Design review of a minibinder against a putative amino acid-binding ACT protein

The starting design was a 78-residue minibinder that lay with its third and fourth helices against a putative amino acid-binding ACT protein from Nitrospinaceae. All structures and binding outcomes here were computed, and none was measured.

Target sequence: MENWFMLSMVGKDRPGIVARLSASLCRAGCNLGESSMAALSDNFTIMMMVHWEGTQEELTGVVQPIGDNLGLTFNIHPVPGKLEHNRQPDIRVSIYAEDRKGIVEDVTTALADAGLNILHLDSNFDEEPGSPKPTFYLHIEGTLSKGIEPVEKALDALCEEKRMNIQLIPVSPGIK

Starting binder sequence: SSSELDLGSDRAFQIFERWRPKFKNPKHAEIALRLAKESEDYDELVEAIEKESAGMPPYDRLLVDLVAPELLQEKLAQ

On binder helix 3, Tyr42, Val46 and Ile49 rested against the target helix that includes Val18 through Arg27, while Asp43 and Glu50 formed salt bridges with target Arg27 and Arg20, respectively. On binder helix 4, Leu62, Asp65 and Pro69 met the same target helix, Leu66 reached target Ser35 on a strand, and Gln73 hydrogen-bonded to the target backbone at Cys26 and Cys30. Each mutant was made from, and compared with, the best design up to that point, called the reference.

The first mutant combined E50R and L62M and was predicted to bind more weakly. It could not be placed reliably on the target, so its contacts were unknown. Arginine replaced the acidic partner of target Arg20 with a like charge, a plausible penalty, although exchanging the leucine beside target Val18 may also have mattered. The starting design remained the reference.

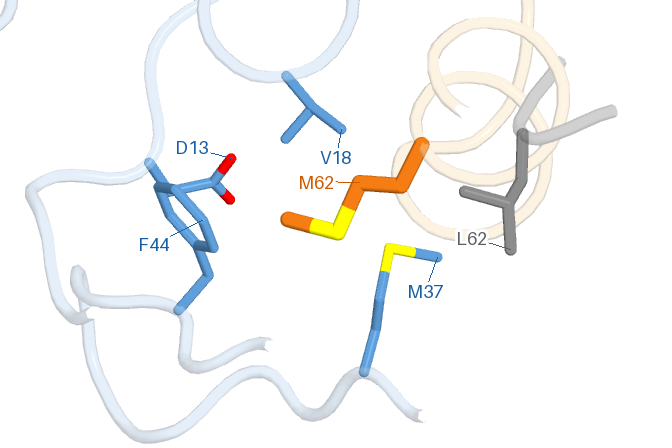
The L62M mutation, with the old side chain in gray, the new one in orange, and target Asp13, Val18, Met37 and Phe44 in blue. Throughout, dashed lines are the polar contacts of just the one model drawn; the text follows the consensus of the predictions, so the two can differ.

With D65E and E70Q, predicted affinity increased. Binder Asp65 had touched target Val18 and Ala19 and made a backbone hydrogen bond to Ser22; the longer Glu65 hydrogen-bonded to the backbone of Val18 and Ala19. Further along helix 4, neutral Gln70 settled against target Leu32, which Glu70 had only grazed. Either change could have helped, and both were carried forward.

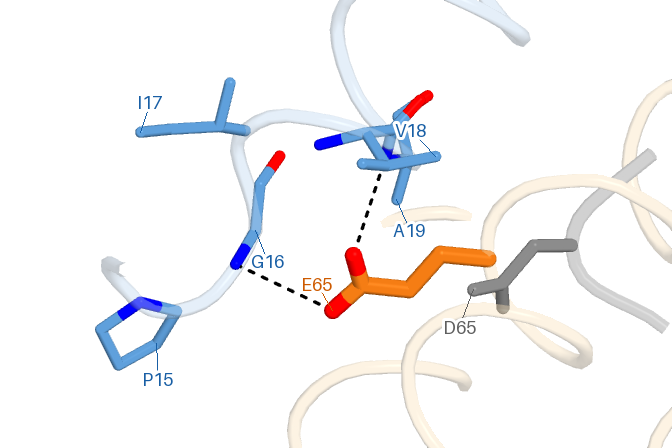
D65E beside the target stretch from Pro15 to Ala19.

Y42N and D43E together made the modelled interaction weaker. The binder's tyrosine had covered target Ala23, Cys26 and Arg27, whereas the small, polar asparagine reached only Ala23. Glu43 did not keep the salt bridge to target Arg27. Binder Val46 and Glu50 picked up contacts, but Ile49 left target Ala19 and Gln73 lost its hydrogen bonds to the target backbone, suggesting a disturbance beyond the mutated site.

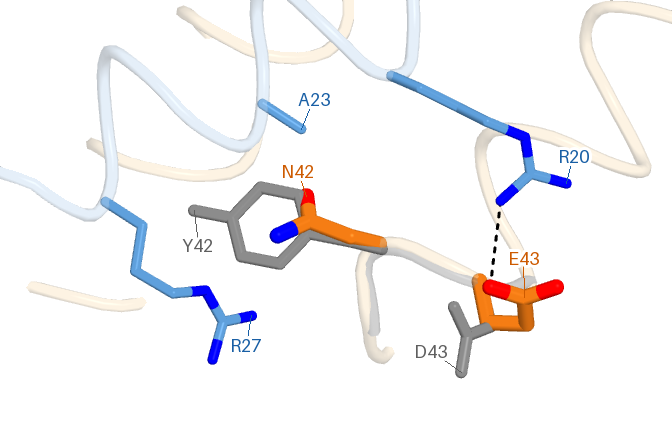
Y42N and D43E near target Arg20, Ala23 and Arg27, with the old binder laid onto the new pose.

Pairing E65L with Q70F brought a large predicted loss, and no dependable binding arrangement emerged. Leucine could not reproduce the side-chain hydrogen bonds from binder Glu65 to the backbone of target Val18 and Ala19, and phenylalanine may have been too bulky beside target Leu32. The two effects could not be separated.

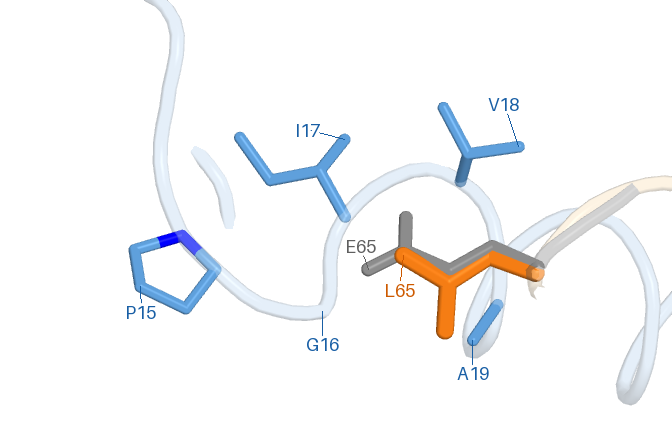
E65L near target Pro15 to Ala19, with the mutant laid onto the earlier design's pose.

The single mutant E50D was predicted to bind more tightly. In the reference, binder Glu50 no longer held any steady contact, and aspartate restored the salt bridge from helix 3 to target Arg20. Binder Leu66 also gained contact with target Met37. Since the charge was unchanged, the shorter side chain probably positioned its carboxylate better. This mutant became the reference.

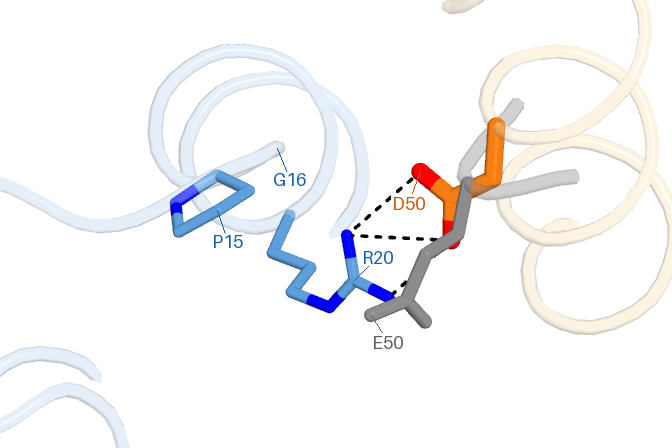
E50D with target Pro15, Gly16 and Arg20.

A mutant carrying D50E, L62F and P69F was much less likely to bind, by the model. Its position on the target was uncertain. It undid the favorable aspartate and introduced large rings where binder Leu62 had met target Val18 and Met37 and where Pro69 had fitted against Ser22, Ala23 and Cys26. Crowding along helix 4 may have added to the cost of the reversion.

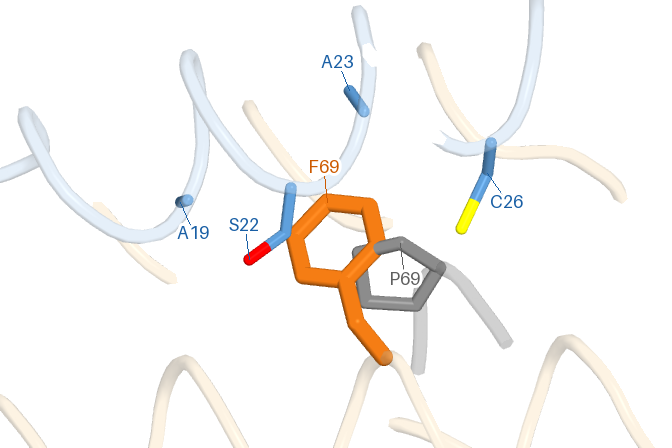
P69F with target Ala19, Ser22, Ala23 and Cys26.

R18K, L66N and P69E decreased predicted affinity sharply, leaving no trustworthy model of the complex. Binder Arg18, on helix 1, had only brushed target Glu34. By contrast, Leu66 had lain against target Val18, Ser35 and Met37, and Pro69 against the target helix. Placing polar and charged groups at those close-fitting sites seemed the likelier cause.

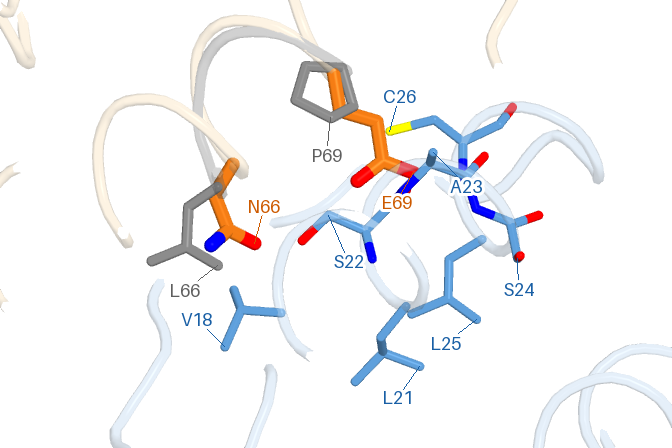
L66N and P69E near target Val18 and Leu21 to Cys26, with the mutant laid onto the earlier design's pose.

After V46Y, E65L and Q73R, the modelled interaction became far weaker. The binder moved to a different site: Tyr46 lay against target Arg92 and Ile169, where valine had met Arg20, and Leu65 contacted Ser94 and His139. Arg73 only skimmed target Gln167 to Ile169, without the glutamine's bonds to Cys26 and Cys30. The move suggested that these side chains, taken together, suited the original site poorly.

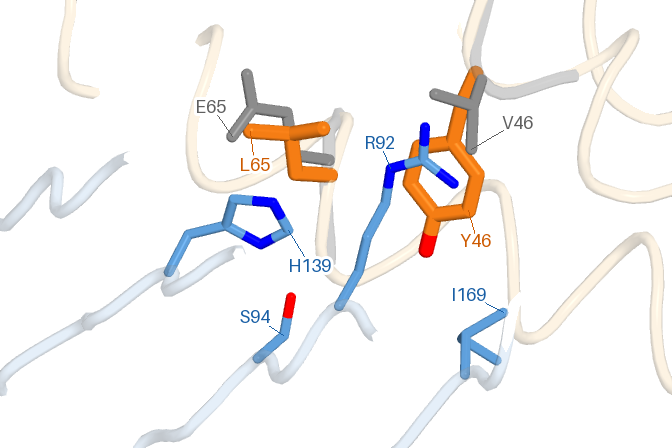
E65L and V46Y with target Arg92, Ser94, His139 and Ile169, with the old binder laid onto the new pose.

D43G with E65Q gave a predicted loss. Glycine removed the binder's salt bridge to target Arg27, while Gln65 kept the contacts with Val18, Ala19 and Ser22 and added a hydrogen bond to the Val18 backbone. That pattern pointed toward position 43, where glycine might also have loosened helix 3, although neither mutation was tested alone.

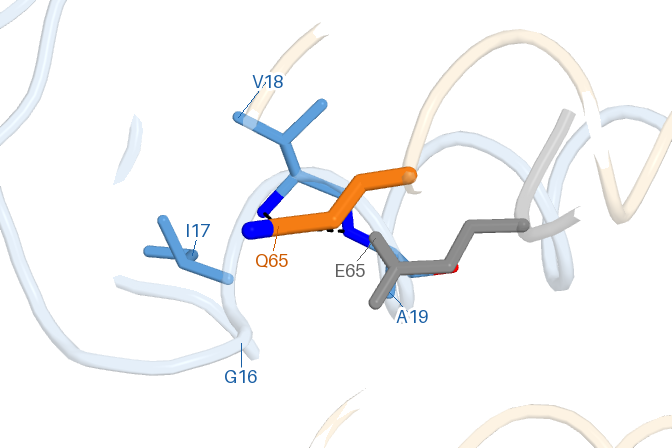
E65Q beside target Gly16, Ile17, Val18 and Ala19.

The combination of K22R, D50A and Q73L was predicted to bind much more weakly. Binder Arg22 gained a salt bridge to target Glu34, and Trp19 came against Gly33. However, Ala50 could not pair with target Arg20, and Leu73 touched Cys26 without hydrogen-bonding to the backbone there or at Cys30. Binder Glu65 also lost its bond to target Ala19, and Leu66 its contact with Met37. The new helix 1 contacts apparently could not compensate.

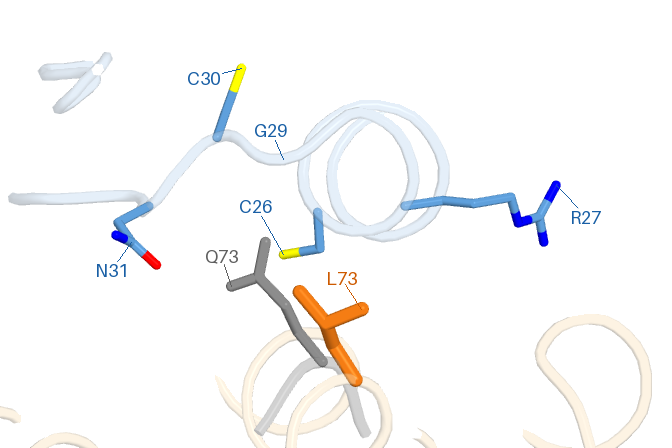
Q73L with target Cys26, Arg27, Gly29, Cys30 and Asn31.

L66V alone decreased predicted affinity. The binder's leucine had spanned target Val18, Ser35 and Met37, but valine reached only Met37, and neighboring Glu65 lost its hydrogen bond to the target's Ala19 backbone. Both side chains are hydrophobic, so the position probably also needed enough length to reach target helix and strand together.

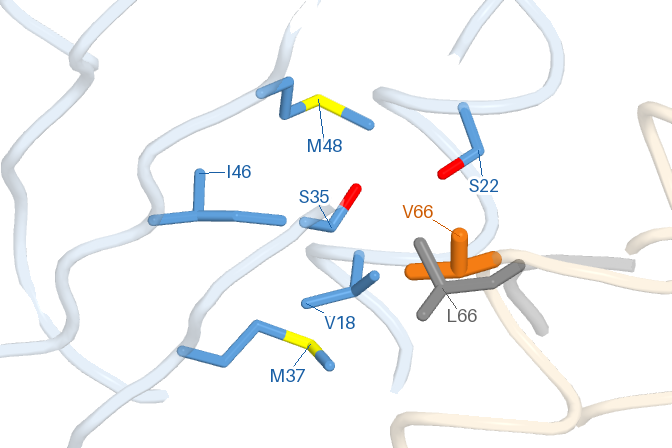
L66V among target Val18, Ser22, Ser35, Met37, Ile46 and Met48.

L62N and E65S produced a predicted gain. Binder Asn62 stayed against target Met37 but gave up Val18. Ser65 kept the contacts with target Val18 and Ala19 and the backbone hydrogen bond to Ser22, while losing the glutamate's bond to Ala19. The contacts did not explain the gain, though a small, neutral residue may have been easier to bury than a carboxylate. Both mutations entered the reference.

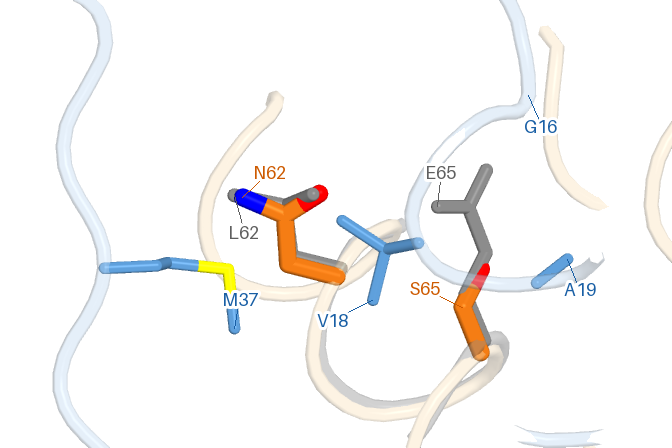
E65S and L62N with target Gly16, Val18, Ala19 and Met37.

Y42F left predicted affinity about the same. Phenylalanine covered target Ala23, Cys26 and Arg27 just as tyrosine had, suggesting that the ring did the work and the hydroxyl added little. The reference kept Tyr42.

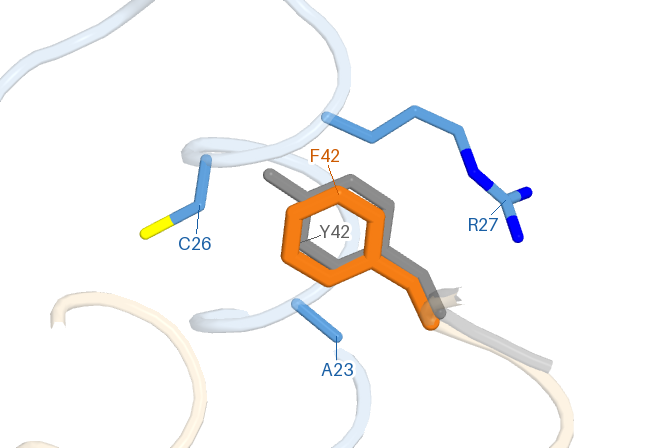
Y42F against target Ala23, Cys26 and Arg27.

When Y42F was combined with W19Y and Y59K, the modelled interaction got stronger. Binder Phe42 again matched the tyrosine's contacts. On helix 1, Trp19 had grazed target Gly33 and Ser35, and Tyr19 grazed only Gly33; position 59, on helix 4, had no lasting target contact before or after. Because Y42F alone had been neutral, the gain presumably involved one or both of its companions, for reasons the contacts did not reveal. All three were carried forward.

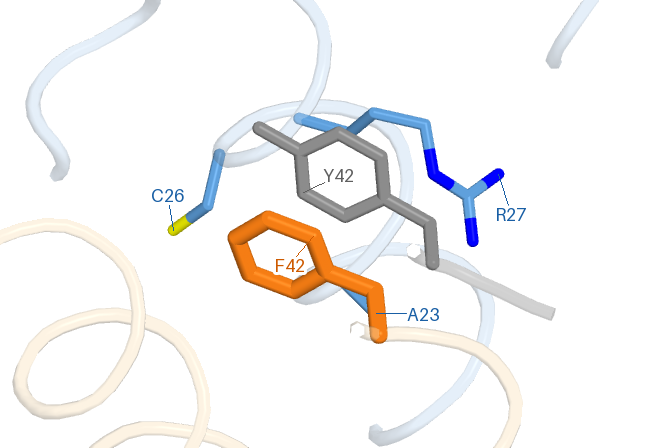
Y42F in the triple mutant, with target Ala23, Cys26 and Arg27.

F42M and L66T led to a large predicted loss. Binder Met42 retained target Ala23 and Arg27 but not Cys26, which also lost contact with binder Pro69. The short, polar Thr66 made only glancing contacts where leucine had rested on target Val18 and Met37. This agreed with the earlier signs that position 42 preferred a ring and position 66 a longer hydrophobic side chain.

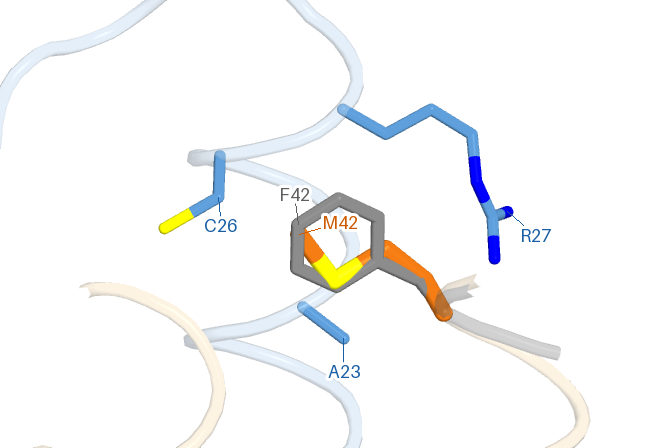
F42M beside target Ala23, Cys26 and Arg27.

With G8N, Q14E and S53T, the modelled interaction was essentially unchanged. These binder positions lay in a loop, helix 1 and helix 3, respectively, and none engaged the target steadily in either form, which probably explained the lack of effect. They were not kept.

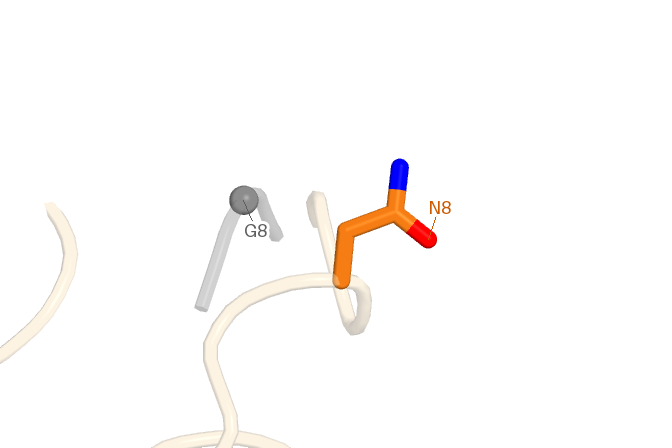
G8N, with the old binder laid onto the new pose and no target residue close enough to be drawn.

R18K, P69F and Q73R made the binder far less likely to bind, by the model, and its placement could not be trusted. In the reference, binder Arg18 hydrogen-bonded to the backbone of target Leu32, Pro69 sat against the target helix, and Gln73 bonded to the backbone of Cys26 and Cys30. Added bulk and altered hydrogen-bond geometry were plausible causes. Each mutation had appeared in an earlier large predicted loss, but never alone.

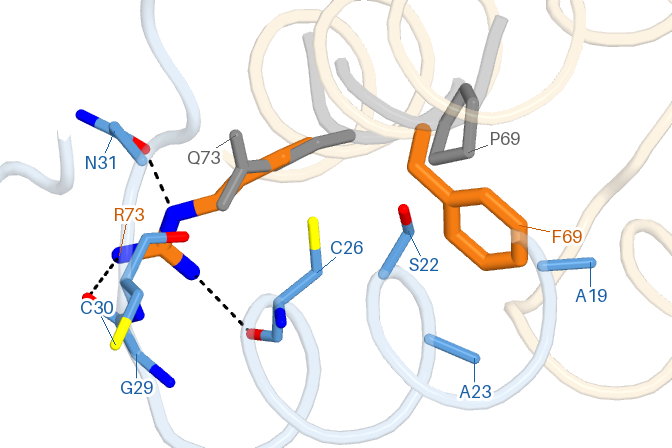
Q73R and P69F with target Ala19, Ser22, Ala23, Cys26 and Gly29 to Asn31.

The best design overall was the reference established by W19Y, Y42F and Y59K. It differed from the start by W19Y, Y42F, E50D, Y59K, L62N, D65S and E70Q, and was predicted to bind far more tightly, with a confidently modelled interface.

Final binder sequence: SSSELDLGSDRAFQIFERYRPKFKNPKHAEIALRLAKESEDFDELVEAIDKESAGMPPKDRNLVSLVAPQLLQEKLAQ

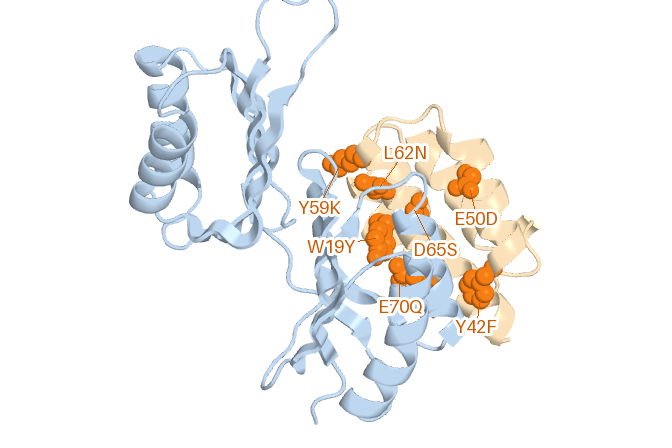
The whole final complex, with the target in pale blue, the binder in pale orange, and side chains that differ from the start as orange spheres.

The predictions favored a binder that covered the target helix from Val18 to Arg27 and paired its arginines with acids. On binder helix 3, that meant an aromatic ring at 42 over target Ala23, Cys26 and Arg27, aspartates at 43 and 50 facing Arg27 and Arg20, and hydrophobic Val46 and Ile49 between them. On helix 4, it meant leucine at 66 reaching target Val18 and Met37, compact proline at 69, and glutamine at 73 bonding to the backbone of Cys26 and Cys30. Neutral, polar Asn62, Ser65 and Gln70 completed that face of the binder, with Arg18 reaching the target's Leu32 backbone from helix 1. The preferences for Asp50 over glutamate and Leu66 over valine were the best supported, because single mutants isolated them.

The predictions disfavored removing either salt bridge, replacing the ring at 42, or shortening the side chain at 66. Mutants with leucine at 65, a bulky or charged residue at 69, phenylalanine at 62 or 70, tyrosine at 46, or a replacement for Gln73 all showed large predicted losses. Those changes came only in combinations, so they warranted caution without establishing the cost of any one alone.